Design review of a nanobody against a Caulobacter phosphopantetheine-binding protein

The target was a phosphopantetheine-binding protein from a Caulobacter species, or possibly one domain of that protein.

Target sequence: MSAQAMVKQDGGQDSVRRVLALVDAMLARKQRPAAAPDGDLREAGLSSLDTVNLMLAVEGEFDLFLPQDEMTPENFRSAEAIARLVERVA

Starting nanobody, 117 residues: QVQLQESGGGLVQPGGSLRLSCAASGFTSDKGSYRWYRQAPGEEREFVAFIVDFIGYTNYADSVKGRFTISRDNGKNTLYLQMNSLKPEDTAVYFCVARWSPGGQSWGQGTQVTVSS

This is the structural model for those sequences.
């Protein structure tokens, strides 16, 4: 067993920062400005397809398999919401 | 059900290279994510590499960064892991995983990689 449990930090600043990096990479591909941590991602310009890809990217970033009932639009409304989800599931 | 089949494993000397393939059959989707795990004897399965091809996102375990490259050929439904500068510590069974939508995933059966003099 390695220290990967220690790498999957709670919904603090590190988790929000890591989620924002994913979000901002997607927004940059769409030529959109960076998102605020609590900003609504659909309003920032992420489509329904982008949101599915973001859900999958979050799993890879945090080495998680999110439960199906947690992969909801509400849990993926903002980077902060995603970070809270990650910490709750981890 | 999506079925995954790994290939390309084998015995290689330290410093050598191998390219693993993971062919998917059955239901497939451009919207999936793909990853490689590995498991050495007596160890827990460990993350190796991850890709969401559509957004160009990749992630790697620190132990393989700069040596391994994950990629996908969407036209052939095939996931690859290029492994360079192989070390004895890379000896393991390598598994691919496809996650084609929320709630759905498939695991391959694994392919053995042995790095030894």
């Amino acid at each position: 067993m390695s220290a990967q449990a220690m790498v999957k930090q709670d919904g603090g600043q590190d988790s929000v920062r890591r989620v924002l990096a994913l979000v901002d990479a997607m927004l940059a591909r769409k030529q959109r400005p960076a998102a605020a941590p609590d900003g609504d991602l659909r309003e920032a310009g992420l489509s329904s397809l982008d949101t599915v890809n973001l859900m999958l990217a979050v799993e890879g970033e945090f080495d998680l398999f999110l439960p199906q009932d947690e992969m909801t639009p509400e849990n993926f409304r903002s980077a902060e919401a995603i970070a809270r989800l990650v910490e709750r599931v981890a | 059900q999506v079925q995954l089949q790994e290939s390309g494993g084998g015995l290689v000397q330290p410093g050598g290279s191998l390219r693993l393939s993971c062919a998917a059959s059955g239901f497939t989707s451009d919207k999936g994510s793909y990853r490689w795990y590995r498991q050495a004897p007596g160890e827990e399965r460990e993350f190796v590499a991850f890709i969401v091809d559509f957004i160009g996102y990749t992630n790697y375990a620190d132990s393989v960064k700069g040596r391994f490259t994950i990629s996908r050929d969407n036209g052939k439904n095939t996931l690859y892991l290029q492994m360079n500068s192989l070390k004895p510590e890379d000896t393991a069974v390598y598994f691919c995983v496809a996650r084609w939508s929320p709630g759905g995933q498939s695991w391959g059966q694994g392919t053995q990689v042995t790095v030894s003099s």

The site was largely helical. It included the target's hydrophobic Leu22, Met26 and Leu56, its acidic Glu59 and Glu61, and a loop bearing Asp63 and Phe65. Numbering here is sequential along each chain and follows no antibody scheme. Every verdict on binding, like every structure, came from prediction rather than measurement. In each round a script mutated the best nanobody so far, called the incumbent.

Round 1 combined Asp53Ser and Phe54Leu in CDR2 with Ser101Ala in CDR3. Only Phe54 had steady contacts, lying against target Leu49 and Asn53 with a backbone hydrogen bond to Arg29. The model suggested higher affinity than before, and this variant became the incumbent. Leu54 kept the packing without the hydrogen bond, Ser53 stayed clear, and Ala101 grazed target Leu56. These contacts did not explain the gain.

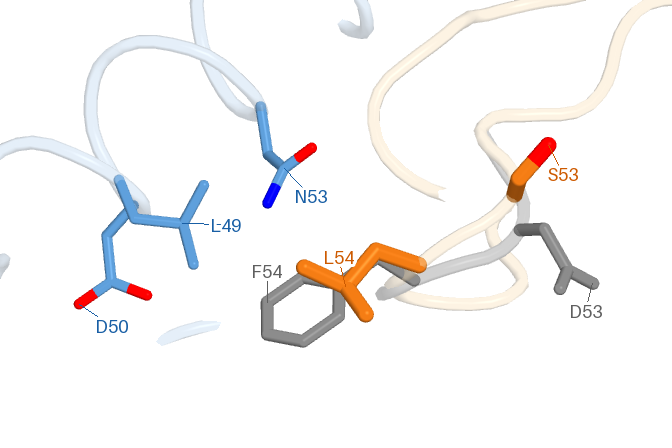
Phe54Leu and Asp53Ser, with old side chains in gray, new ones in orange, and target Leu49, Asp50 and Asn53 in blue. Each close-up shows one of several predicted models, with close polar atoms joined by dashes; some don't hold up in repeat predictions, and the text doesn't count them.

Round 2 tried Val97Tyr in CDR3, where valine rested against target Phe65. Relative to the incumbent, predicted binding deteriorated. Tyrosine still touched Phe65, but binder Gln105 no longer did, and binder Tyr37 lost its packing against target Asp63. The larger ring probably crowded its neighbours.

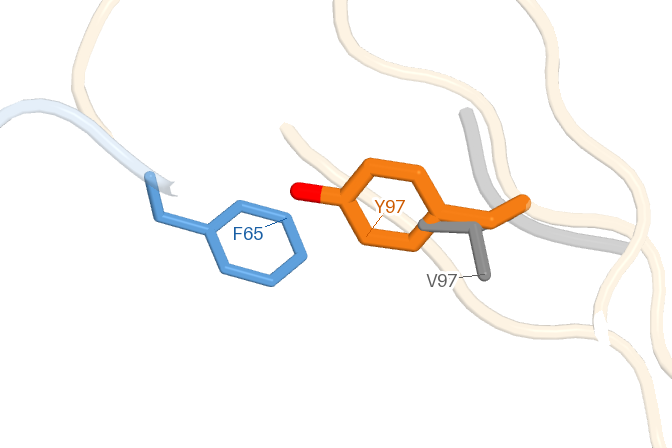
Val97Tyr beside target Phe65.

Round 3 made Arg35Ile in CDR1 with Val97Thr and Arg99Pro in CDR3. All three old residues touched target Phe65. Arg35 formed salt bridges to target Glu59 and Asp63 and hydrogen-bonded to the Leu64 backbone, while Arg99 paired with target Glu59 and bonded to the Leu66 backbone. When introduced together, the mutations severely impaired modelled binding. No reliable pose emerged, plausibly because the acidic patch had lost both arginine partners.

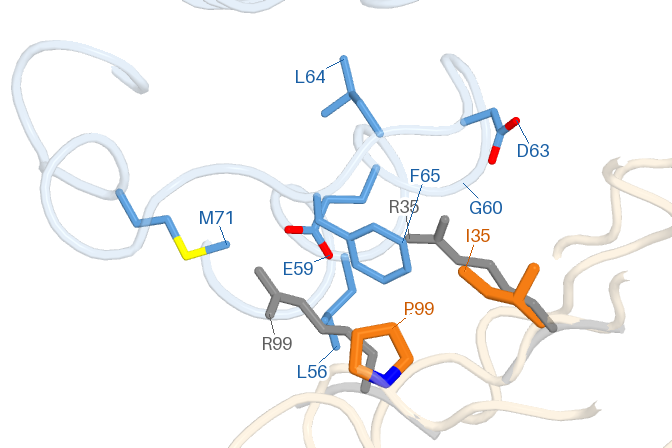
Arg99Pro and Arg35Ile laid onto the earlier pose, near target Glu59, Asp63, Leu64 and Phe65.

Round 4 tested Lys31Arg in CDR1, where lysine lay against target Leu49. The model returned essentially unaltered binding, and the incumbent stayed. Arginine found no steady partner, which suggested that the Leu49 contact contributed little.

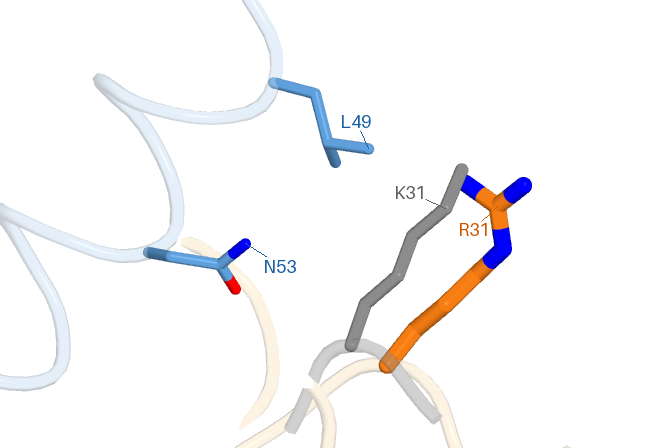
Lys31Arg with target Leu49 and Asn53.

Round 5 brought Ser33Thr, Asn59Thr and Arg99Leu. Ser33 touched target Leu56, Asn59 brushed target Gly60 and Glu61, and Arg99 engaged target Glu59, Phe65 and Leu66. The computed interaction lost much of its strength against the incumbent. The nanobody could not be placed with confidence. Leucine cannot replace arginine's salt bridge or side-chain hydrogen bonds, making Arg99Leu the likeliest cause.

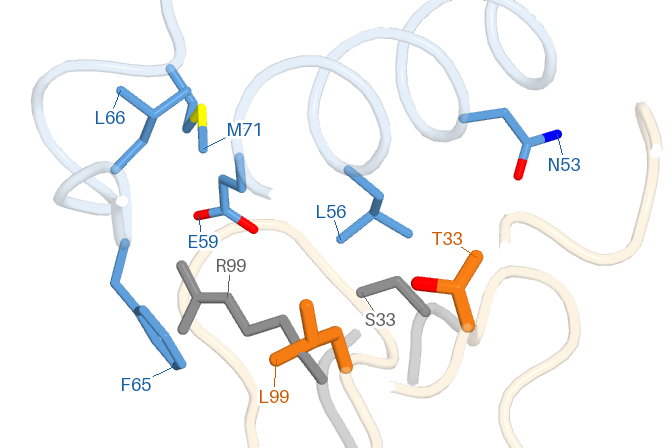
Arg99Leu and Ser33Thr with target Leu56, Glu59, Phe65 and Leu66.

Round 6 combined Arg35His, Phe50Gly and Leu54Val. Arg35 bridged target Glu59 and Asp63, Phe50 covered target Ala57 and Gly60, and Leu54 met target Leu49 and Asn53. The model put affinity far lower than before and offered no trustworthy pose. Shortening all three side chains may have removed charge pairing and helix packing at once.

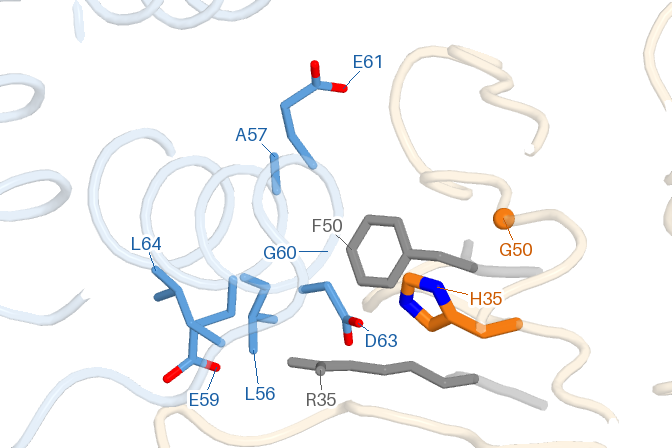
Arg35His and Phe50Gly with target Ala57, Glu59, Gly60 and Asp63.

Round 7 made Gly32Leu, Arg35Pro and Phe50Tyr. Gly32 skimmed target Leu56, while Arg35 and Phe50 held the contacts just described. Compared with the incumbent, predicted binding deteriorated sharply. There was no dependable structure to inspect, but proline removed a positive charge and could also have distorted the binder's backbone.

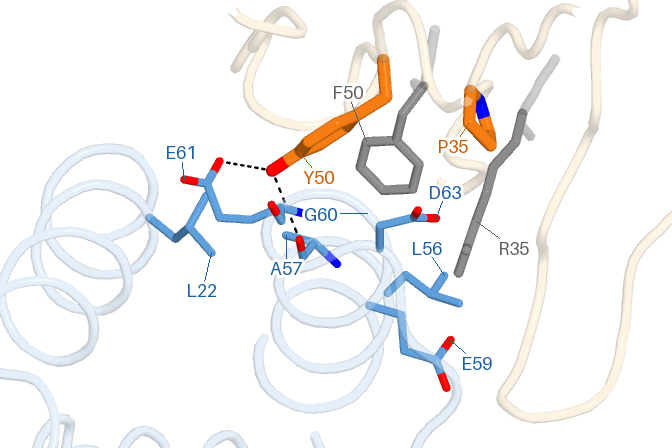
Phe50Tyr and Arg35Pro with target Ala57, Glu59, Gly60 and Asp63.

Round 8 paired Ser33Thr with Gln105Glu, at positions touching target Leu56 and Phe65 respectively. In this binder the pair improved modelled binding, and both were carried forward. Each new residue kept its predecessor's partner, but the pose shifted. Binder Arg35 gave up its salt bridges and its bond to target Leu64, instead hydrogen-bonding to the target's Gly60 backbone and lying against Asp63. Binder Phe50 gained contact with target Glu61. The benefit may have come from this reseating, though neither mutation was tested alone.

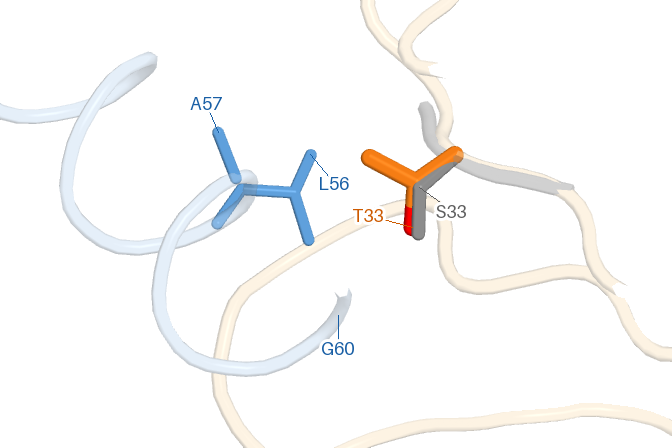
Ser33Thr, with the old binder laid onto the new pose, near target Leu56, Ala57 and Gly60.

Round 9 tried Arg35Lys and Tyr57Trp. Arg35 contacted target Gly60 and Asp63, and Tyr57 in CDR2 lay against target Ala21, Leu22 and Glu61, hydrogen-bonding to the glutamate. The model reported greatly impaired binding. Lys35 made a salt bridge to target Asp63 but lost the backbone bond, and Trp57 kept the hydrophobic contacts but lost target Glu61. Extra packing by binder Leu54 and Pro102 did not compensate. Preserving charge and aromaticity was apparently insufficient without the particular hydrogen bonds.

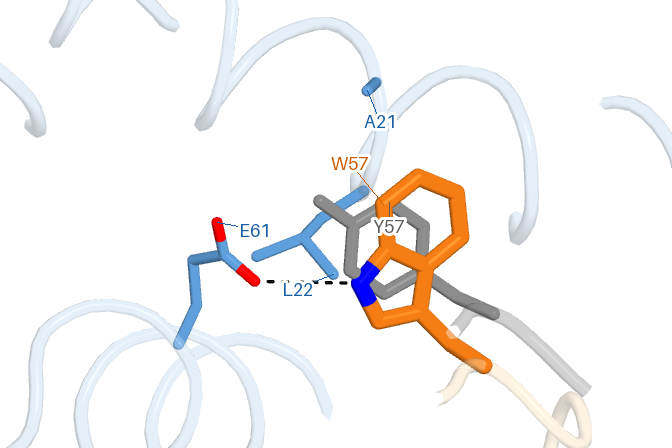
Tyr57Trp with target Ala21, Leu22 and Glu61.

Round 10 introduced Phe50Leu, Ala101Gln and Gly103Ile. Phe50 covered target Gly60 and Glu61, Ala101 grazed target Leu56, and the Gly103 backbone bonded to target Glu59. The predicted interaction was far weaker than the incumbent's. Leu50 kept the same partners, Gln101 met target Leu56 and bonded to Glu59, and Ile103 exchanged the backbone bond for contact with target Phe65. Binder Thr33 and Ile55 lost target Leu56 and Arg29 respectively. The contacts did not clearly account for so large a drop.

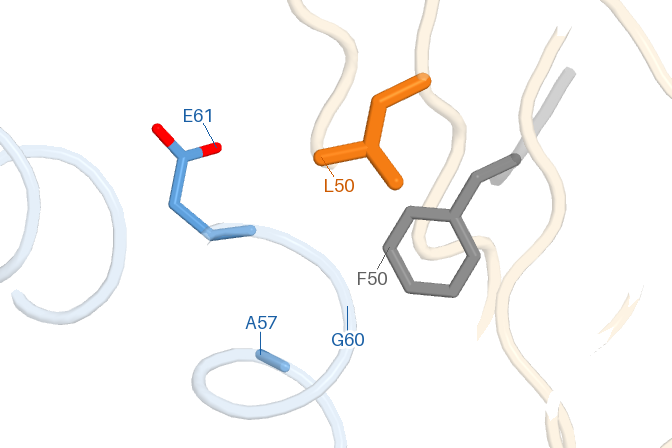
Phe50Leu with target Ala57, Gly60 and Glu61.

Round 11 combined Phe50Asp, Leu54Phe and Pro102Val. Phe50 sat over target Gly60 and Glu61, Leu54 touched target Asn53 with a backbone bond to Arg29, and Pro102 met target Met71. The model suggested much lower affinity and settled on no convincing pose. Aspartate in place of a ring beside target Glu61 would probably both lose packing and introduce repulsion.

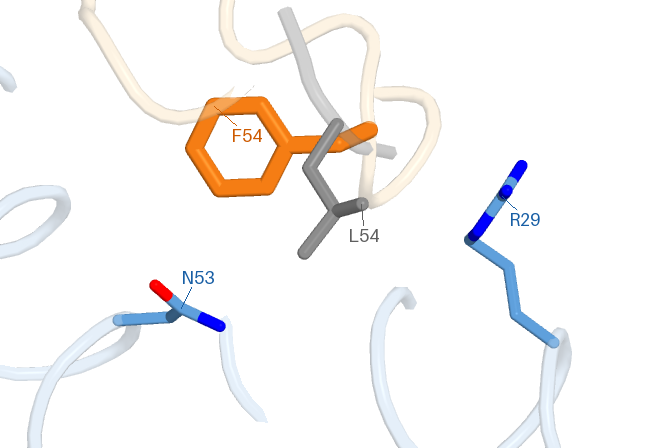
Leu54Phe laid onto the earlier pose, with target Arg29 and Asn53.

Round 12 took Leu54Phe alone, replacing the leucine that contacted target Arg29 and Asn53. Relative to the incumbent, predicted binding improved, and the mutation was kept. Phe54 made the same contacts, and binder Pro102 gained one with target Leu56. The ring may have fitted the shifted pose better, although the contacts showed little difference. Round 1 had improved while making the reverse change, so either its other mutations supplied that gain or the preference depended on context.

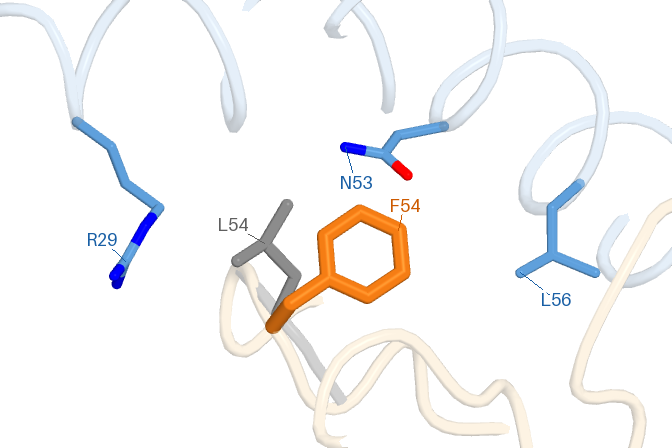
Leu54Phe with target Arg29, Asn53 and Leu56.

Round 13 made Tyr57Glu, Arg99Lys and Gly103Pro. Tyr57 bonded to target Glu61, and Gly103 to target Glu59. Arg99 by now paired with target Asp63, touched Phe65 and bonded to the Glu59 and Leu64 backbones. Placed in this binder, the mutations heavily impaired computed binding, leaving the pose uncertain. Each was a plausible cause, since glutamate would face another acid, lysine has fewer hydrogen-bond donors than arginine, and proline lacks a backbone NH.

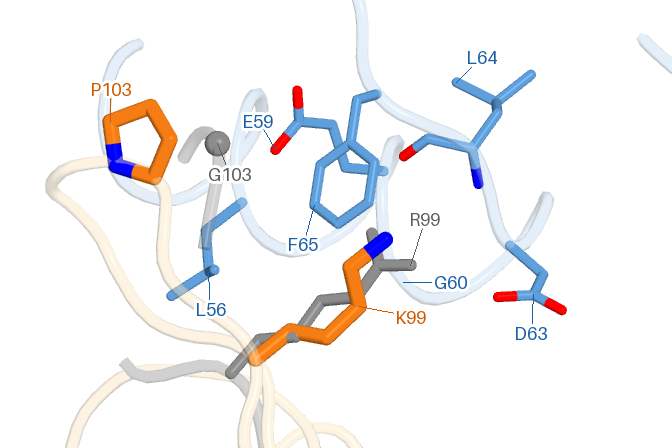
Arg99Lys and Gly103Pro laid onto the earlier pose, near target Glu59, Asp63, Leu64 and Phe65.

Round 14 paired Ile55Gln with Ala101Val. Ile55 nestled against target Ala25, Met26 and Arg29, while Ala101 lightly touched target Leu56. The model's output was far poorer binding, with no reliable placement. A polar amide may have suited that largely hydrophobic patch badly, though crowding by valine could not be excluded.

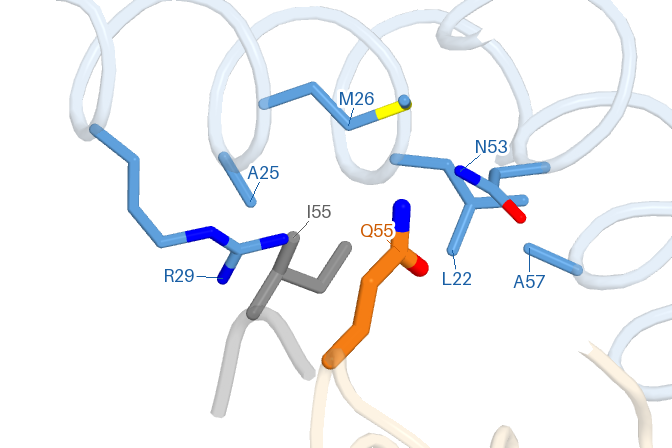
Ile55Gln with target Leu22, Ala25, Met26 and Arg29.

Round 15 tried Arg35Ser, Ala101Pro and Pro102Val. Arg35 bonded to the backbones of target Gly60 and Glu61 and touched Asp63, Ala101 grazed target Leu56, and Pro102 met target Leu56 and Met71. The modelled interaction lost a great deal of strength. Pro101 rested against target Leu56, but Ser35 and Val102 had no steady partners, and binder Arg99 and Gly103 both lost their bonds to target Glu59. Serine was probably too short to reach, and moving the proline may have reshaped CDR3.

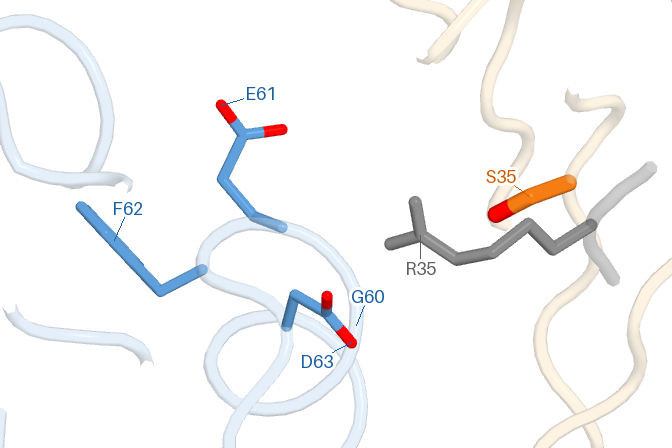
Arg35Ser with target Gly60, Glu61, Phe62 and Asp63.

Round 16 combined Tyr57Ser, Arg99Lys and Gly103Arg. Tyr57 lay against target Ala21, Leu22 and Glu61, Arg99 held target Asp63 and the nearby backbone, and Gly103 bonded to target Glu59. The model indicated affinity far below the incumbent's and gave no credible pose. Losing the tyrosine ring and Arg99's hydrogen bonds was a reasonable explanation, but the effects could not be separated.

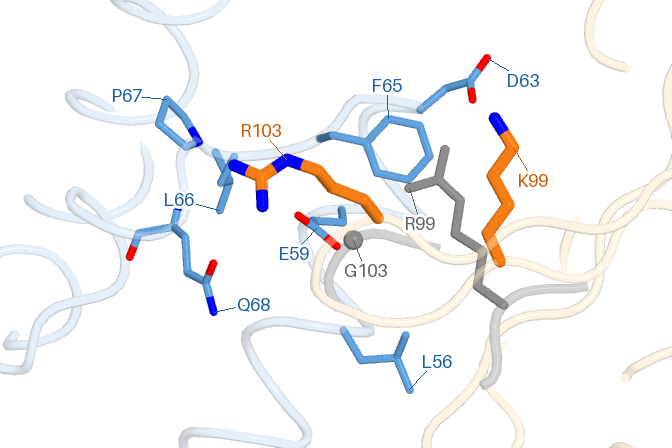
Arg99Lys and Gly103Arg laid onto the earlier pose, near target Glu59, Asp63, Phe65 and Leu66.

Round 17 made Thr33Gln and Pro102Lys. Both old residues touched target Leu56, and the proline also reached Met71. Against the incumbent, predicted binding fell steeply, and the complex was poorly defined. Long polar side chains may have fitted badly beside this hydrophobic surface, and CDR3 may have missed proline's rigidity.

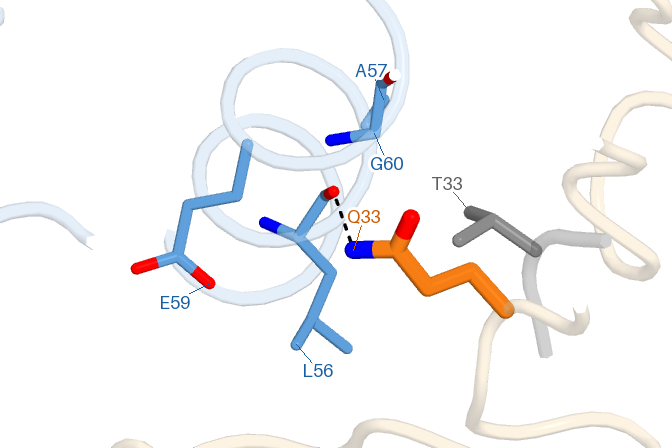
Thr33Gln with target Leu56, Ala57, Glu59 and Gly60.

Round 18 brought Val52Ala, Trp100Thr and Gly103Arg. Val52 touched target Ala57, Trp100 skimmed target Leu56, and the Gly103 backbone bonded to target Glu59. Introduced together, they improved modelled binding and were retained. Ala52 and Thr100 made no steady contact, whereas Arg103 formed a salt bridge to target Glu59, lay against Phe65 and bonded to the Leu66 backbone. Binder Lys31 picked up target Asn53 and Leu56, and binder Arg35 regained its salt bridge to target Asp63, while binder Thr33 and Ile55 lost some packing. Arg103 seemed the likeliest contributor, taking up contacts that Arg99 had made at the start. It was never isolated, however, and it had not rescued round 16, where Tyr57 and Arg99 were replaced.

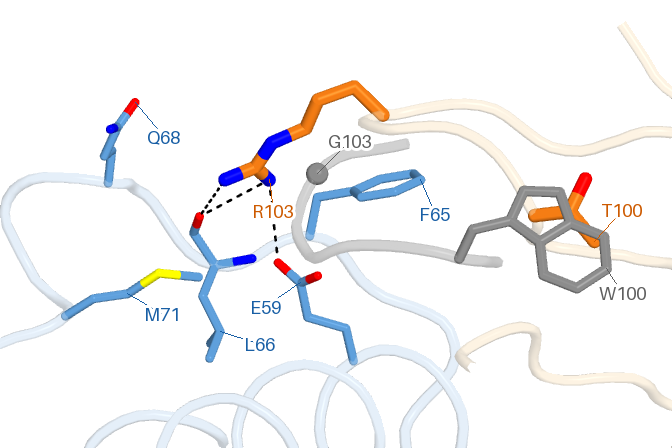
Gly103Arg and Trp100Thr with target Glu59, Phe65, Leu66 and Met71.

The round 18 variant was the best overall, with far better predicted binding than the start and a confidently modelled interface. It carried Ser33Thr, Val52Ala, Asp53Ser, Trp100Thr, Ser101Ala, Gly103Arg and Gln105Glu, with Phe54 restored.

Final sequence: QVQLQESGGGLVQPGGSLRLSCAASGFTSDKGTYRWYRQAPGEEREFVAFIASFIGYTNYADSVKGRFTISRDNGKNTLYLQMNSLKPEDTAVYFCVARTAPRGESWGQGTQVTVSS

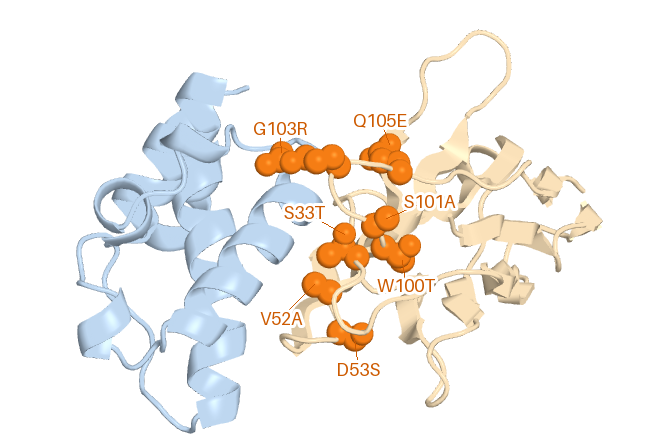
The whole final complex, with the target in pale blue, the binder in pale orange, and side chains that differ from the start as orange spheres.

The predictions favored arginines at binder positions 35, 99 and 103, which paired with target Glu59 or Asp63 while also hydrogen-bonding to the target's backbone. Every variant replacing Arg35 or Arg99 fared far worse, even with lysine, although each carried other mutations too. Binder Tyr37 and Asn59 added hydrogen bonds to target Asp63 and Glu61 respectively, and binder Lys31 added one to target Asn53. Binder Glu105 ended close to the like charge of target Asp63, so its own value remained uncertain.

Along the helices, the predictions favored aromatic and hydrophobic side chains in CDR2: Phe50 over target Gly60 and Glu61, Phe54 against target Asn53, Leu56 and Ala57, Ile55 against target Leu22 and Met26, and Tyr57 covering target Ala21 and Leu22 while bonding to Glu61. Of these, only Phe54 was supported by a single mutation. The modelled results argued directly against a bulky tyrosine at binder position 97. Less directly, through combined mutations, they argued against replacing Phe50, Tyr57 or Pro102, putting long polar side chains at binder positions 33 or 55, and giving up the arginines that faced the acidic patch.